The site on glycoprotein hormone alpha-2 poses a mixed chemical problem. It consists mostly of strands, whose backbone edges offer hydrogen bonds and whose nonpolar side chains lie among acidic and basic ones. A binder that covers it must compensate for the water it displaces from the polar groups.

The target sequence is MPMASPQTLVLYLLVLAVTEAWGQEAVIPGCHLHPFNVTVRSDRQGTCQGSHVAQACVGHCESSAFPSRYSVLVASGYRHNITSVSQCCTISGLKKVKVQLQCVGSRREELEIFTARACQCDMCRLSRY

The starting design, a 69-residue minibinder, is GDDDDDVLRKLLRAPSSQIVVPPGTPPVIDLDDDDDDDDDDDDIYFFNLYFYINGKLVKASIAIRKKNQ

Folding the sequences together gives this model.
């Protein structure tokens, strides 16, 4: 296996550095707001109801797995030889929107709905029960 | 706002009512008879809707403040 010149090694290291930056960029895309229609009813009989356009966070975030570093191996008692990093498309901000419901008897009622204003890739959350 | 940030923390941490929307039907939230919610503070209820957009399963989270008299 012929060894490359010092200039080739430097180029290889620069490519590796760019590749790490590229990986950082790839973690960002695909997580965005997407509008959808939702109908809210005060009960199943439809005493009051109304429709509103809400926002959902939609898309994928980068997940990766790689061999564990020595510090992780030691901390885990050599039980975890693969480290995985996962991110989820998560609401990062809400907005309050007032929605009018039409009720029987020509009444109107108003609700406050909190819906997504911004999305981001963030560490996935686990539900606790 | 301050109110928005507090609701966001609760939305991300608290258990929510889970609504699975059948394919081909519009998402609907019914506010009645939700006995599992604790409304000590501010009568805000949290919902996760699961439905399809363009063949992809989407989770949409919404909080709703019920009317109080």

Every structure and binding outcome described here is computed rather than measured. Each step applies one or more swaps to the parent, the best design so far.

Step 1 swaps L to V at position 11, L to M at 12, L to A at 31 and F to Y at 51, and computed binding goes down sharply. In the parent, binder L11 and F51 lie against target L94 and F36 respectively, loop residue L31 meets target V40 and S42, and L12 only grazes the surface. The variant cannot be placed reliably, so loss of nonpolar cover from the shorter side chains is only a possible cause.

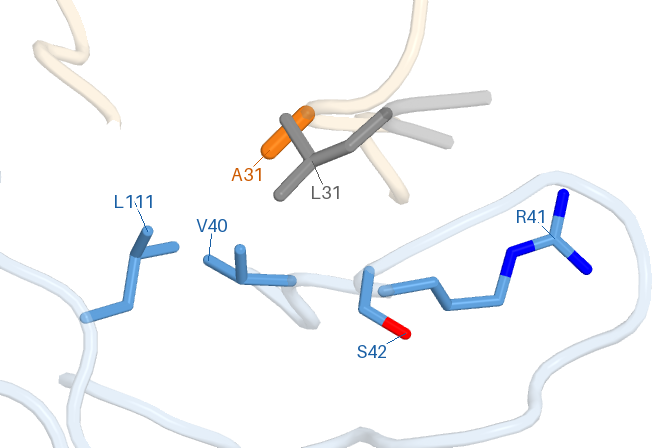
L to A at position 31 near target V40, R41, S42 and L111, with the old side chain gray, the new one orange and target residues blue. Throughout, dashed lines are the polar contacts of just the one model drawn; only those that persist from model to model count as bonds in the text.

Step 2 combines L to R at position 8, I to K at 29, L to I at 31 and K to R at 66, and scores far below the parent. No dependable complex emerges. Binder L8 normally covers target I91, S92 and L94, and binder I29 covers target V38, so bringing charges onto these largely nonpolar patches is a plausible cost.

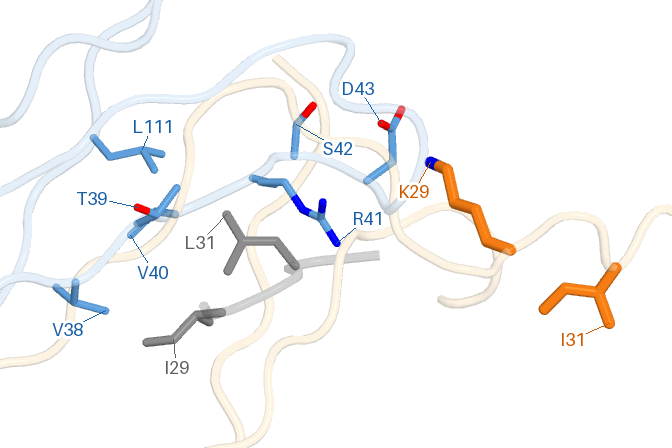
L to I at position 31 and I to K at 29, overlaid on the parent's pose beside target V38 through D43.

Step 3 swaps D to G at position 2, I to V at 29, D to Y at 30 and K to L at 67, and is predicted to strengthen binding. Binder V29 keeps the backbone hydrogen bonds to target T39 and R41 and touches V40 as well as V38. Binder Y30 replaces a salt bridge to target R41 with a hydrogen bond and lies against R41, D43 and R44.

Binder L67 gives up a salt bridge to target E109 for a backbone hydrogen bond to E110 and contact with E110 through E112, while position 2 has no lasting contact before or after. Broader packing may explain the gain, although no single swap can be credited. All four carry forward in the new parent.

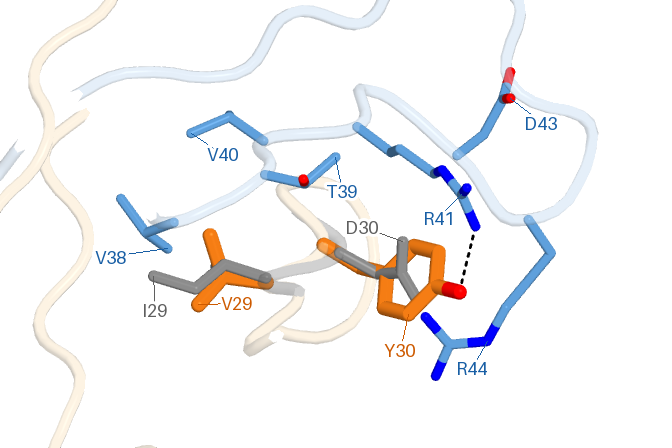
I to V at position 29 and D to Y at 30, with target V38 through R41, D43 and R44.

In step 4, K to M at position 66 leaves computed binding essentially unchanged. Either side chain on this binder strand touches target L111, suggesting that the hydrocarbon stem of lysine already suffices. The parent keeps K66.

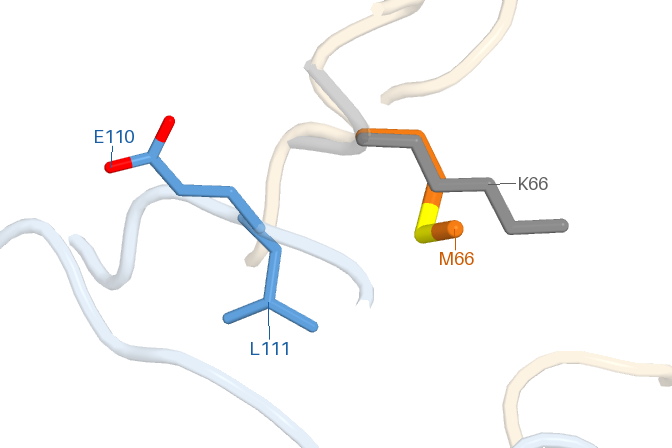
K to M at position 66, beside target E110 and L111.

Step 5, I to Y at position 53, scores level with the parent and is not kept. This strand position rests on target H34 in both designs, and the aromatic ring finds no new partner.

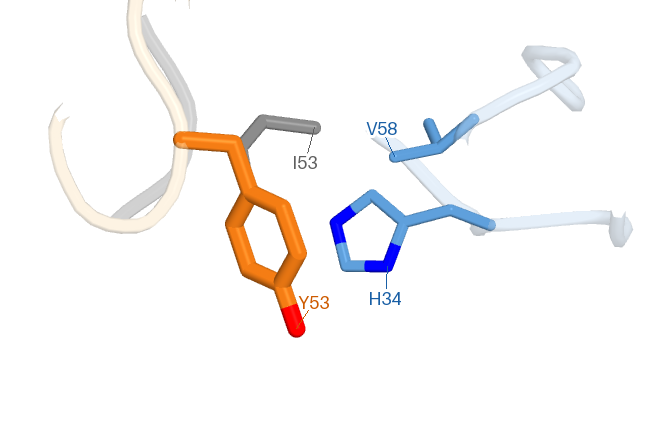
I to Y at position 53, with target H34 and V58.

Step 6 swaps A to K at position 14, T to Q at 25, I to L at 44 and L to K at 67, with little change in computed binding. Binder loop positions 14 and 25 form no stable contacts, and position 44 still meets target F114. Binder K67 exchanges the backbone hydrogen bond to target E110 for a salt bridge, which suggests that leucine is not essential here. The parent stays.

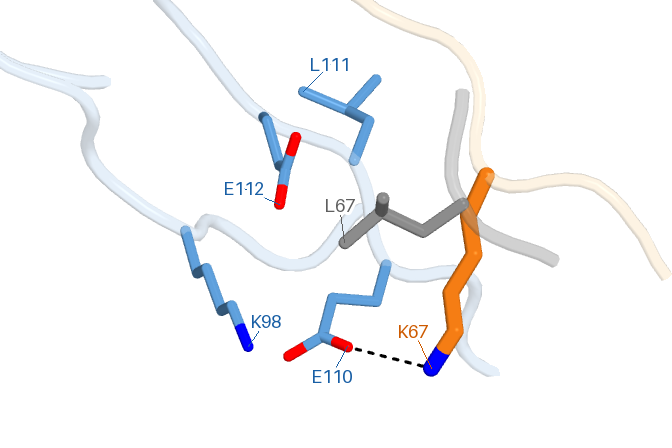
L to K at position 67, near target K98 and E110 through E112.

Step 7 swaps D to E at position 4, and the variant is predicted to bind better. The aspartate on the binder helix only brushes target L94, K96 and F114, whereas glutamate settles against these residues and K95. Because the charge is unchanged, the gain probably comes from the reach of the extra methylene group. Binder D3 also gains contact with target F114, although it now sits near the like charge of target E112. This variant becomes the parent.

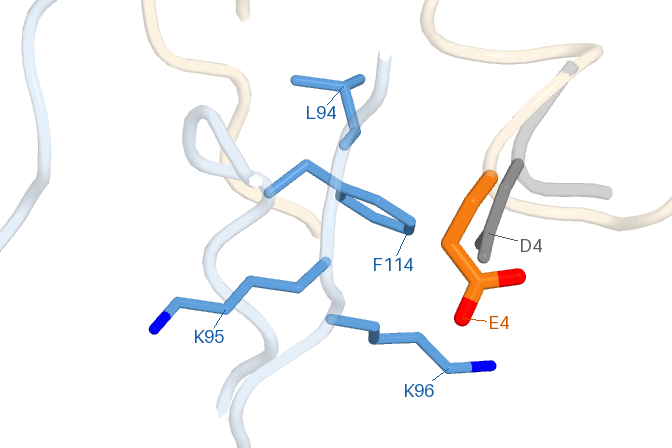
D to E at position 4, with target L94, K95, K96 and F114.

Step 8 brings L to N at position 8, Y to F at 30, I to N at 44 and I to L at 53, which together are predicted to weaken binding. Binder N8 loses target I91 and S92, N44 scarcely reaches target F114, and F30 keeps its packing but loses the hydrogen bond to target R41. Binder L53 still meets target H34. Either the polar asparagines or the missing hydroxyl could be responsible, and none of the swaps is kept.

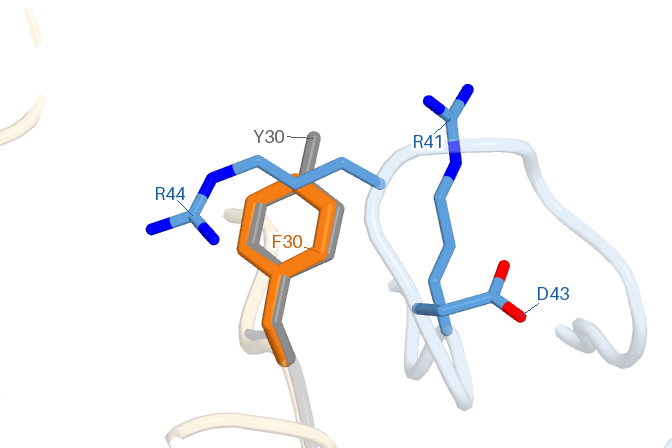
Y to F at position 30, beside target R41, D43 and R44.

With D to W at position 3, P to Q at 27, D to H at 32 and L to E at 67, step 9 scores far below the parent. The swaps remove the binder acid that pairs with target K96, alter loop residues whose backbones bond to target T39 and S42, and add an acid near target E110 and E112. The variant's placement is too uncertain to separate these effects.

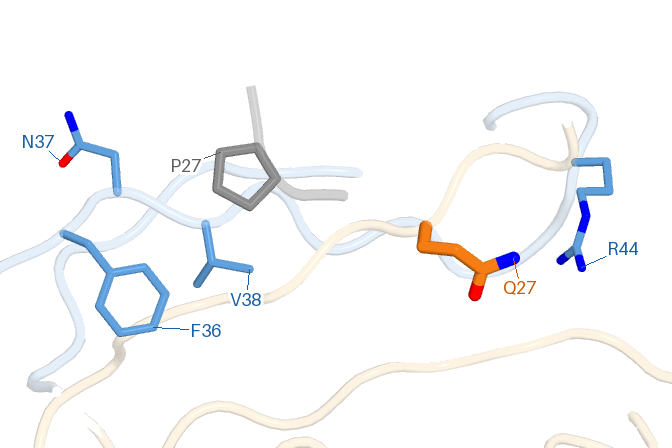
P to Q at position 27, overlaid on the parent's pose near target F36, N37, V38 and R44.

Step 10, L to R at position 12, is predicted to bind about as well as the parent, which is retained. Where leucine makes only glancing contact, arginine donates a hydrogen bond to the backbone of target I91. It also approaches the positive target R125, and binder L11 loses target L94, so gains and losses may cancel.

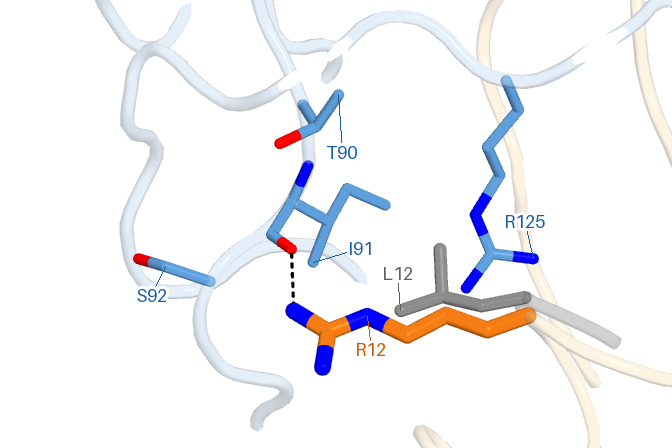
L to R at position 12, with target T90, I91, S92 and R125.

Step 11 swaps I to L at position 53 alone, and computed binding holds steady. Both isomers touch target H34, making this swap an unlikely cause of the decline in step 8. The parent keeps I53.

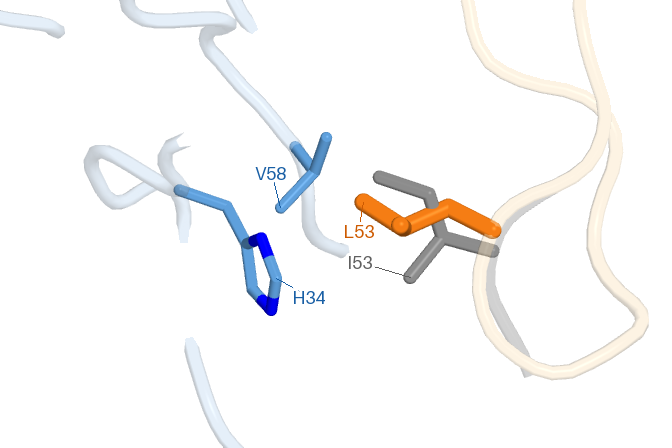
I to L at position 53, near target H34 and V58.

Step 12 swaps D to S at position 3, E to Y at 4, I to V at 64 and L to A at 67, and is predicted to weaken binding greatly. Binder S3 loses the salt bridge to target K96, and Y4 keeps most of glutamate's contacts but not target K95. The smaller binder V64 and A67 no longer reach target V40 and E112, respectively. Losses across helix, strand and loop probably add up.

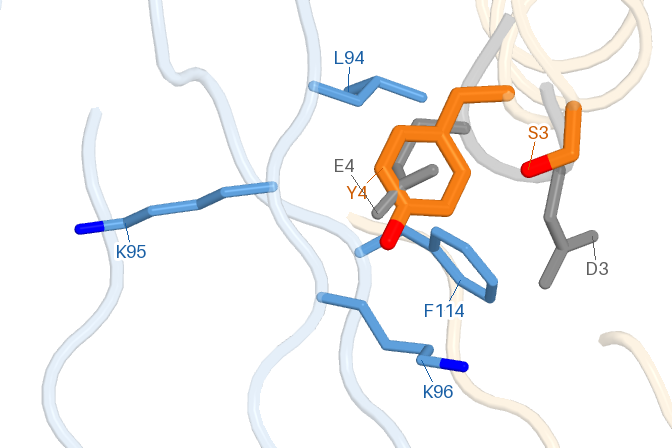
E to Y at position 4 and D to S at 3, with target L94, K95, K96 and F114.

In step 13, L to V at position 8, V to A at 29, I to E at 53 and R to Y at 65 send computed binding down steeply. No trustworthy arrangement is found. Judging from the parent, the swaps shrink the side chains over target L94 and V38, put a charge beside target H34 and remove the salt bridge from binder R65 to target E112, any of which may contribute.

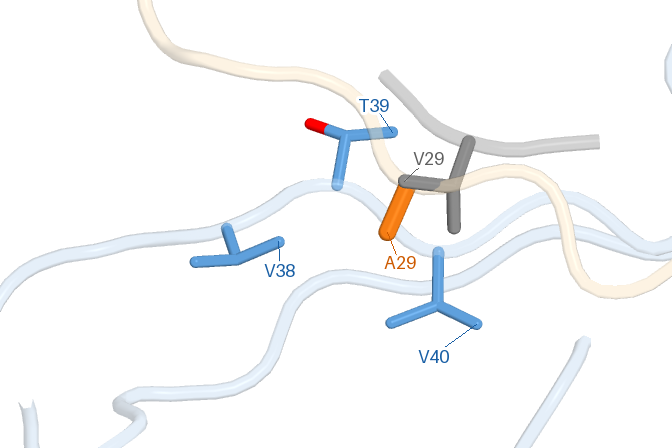
V to A at position 29, beside target V38, T39 and V40.

Step 14, D to A at position 34, makes no appreciable difference to computed binding and is not adopted. Neither residue in this acidic binder loop engages the target consistently, which probably explains the tolerance.

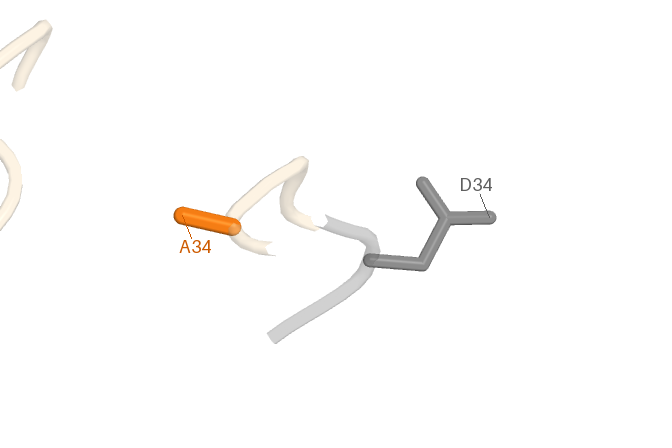
D to A at position 34, with the parent overlaid on the new pose and no target residue close enough to draw.

Step 15 swaps V to M at position 7 and scores about the same as the parent. Both helix residues cover target L94 and F114, while binder I44 loses its own contact with F114. The longer chain seems to add nothing overall, and V7 stays.

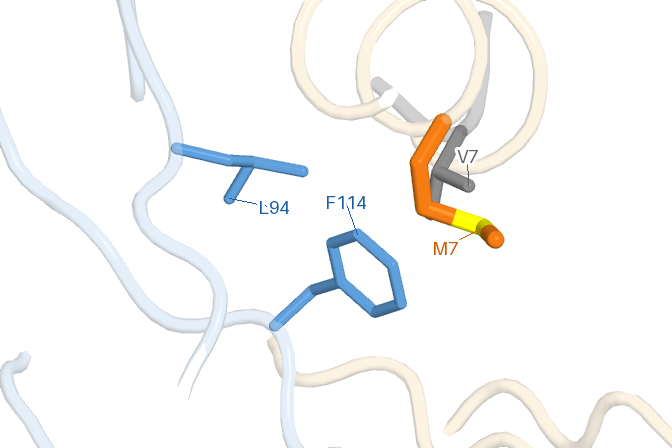
V to M at position 7, with target L94 and F114.

Step 16 swaps L to F at positions 8, 11 and 49 and V to I at 29, and the variant is predicted to bind worse. Binder F8 adds target G93 and F49 adds target V38, but F11 shifts from target L94 to I91, and I29 loses target V40. Binder D3 and I44 also leave target F114. The bulky rings may disturb the existing fit more than they extend it.

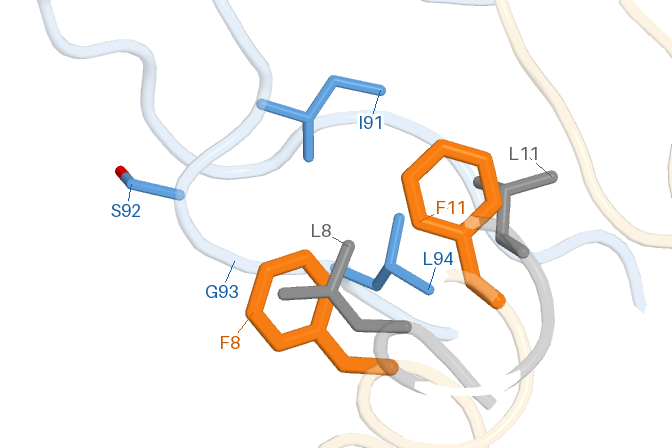
L to F at positions 8 and 11, beside target I91 through L94.

The best design is the parent formed in step 7, which scores far above the start and has a confidently predicted interface. It carries G2, E4, V29, Y30 and L67, and its sequence is GGDEDDVLRKLLRAPSSQIVVPPGTPPVVYLDDDDDDDDDDDDIYFFNLYFYINGKLVKASIAIRKLNQ

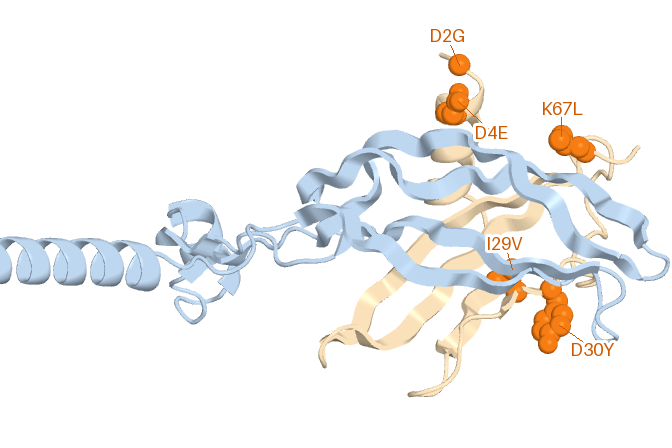
The final complex, with the target pale blue, the binder pale orange and side chains that differ from the start as orange spheres.

The predictions favor a binder that pairs its backbone with two stretches of the target: positions 27 to 32 along target T39 to S42, and positions 63 to 67 along target E110 to F114. The favored design places valine at 29 and isoleucine at 64 against target V40, tyrosine at 30 against target R41, and arginine at 65 opposite target E112, while binder L49 and F51 cover target F36. On the helix, aliphatic residues at 7, 8 and 11 surround target L94, and an acid at 3 pairs with target K96. Glutamate at 4 is the only swap predicted to strengthen binding on its own.

Positions 7, 12, 34, 53 and 66 tolerate the single swaps tried, without benefit. The combined swaps, which cannot assign individual blame, argue against polar or charged residues on the nonpolar patches, against shortening several interface side chains together, and against crowding the helix face with aromatic rings.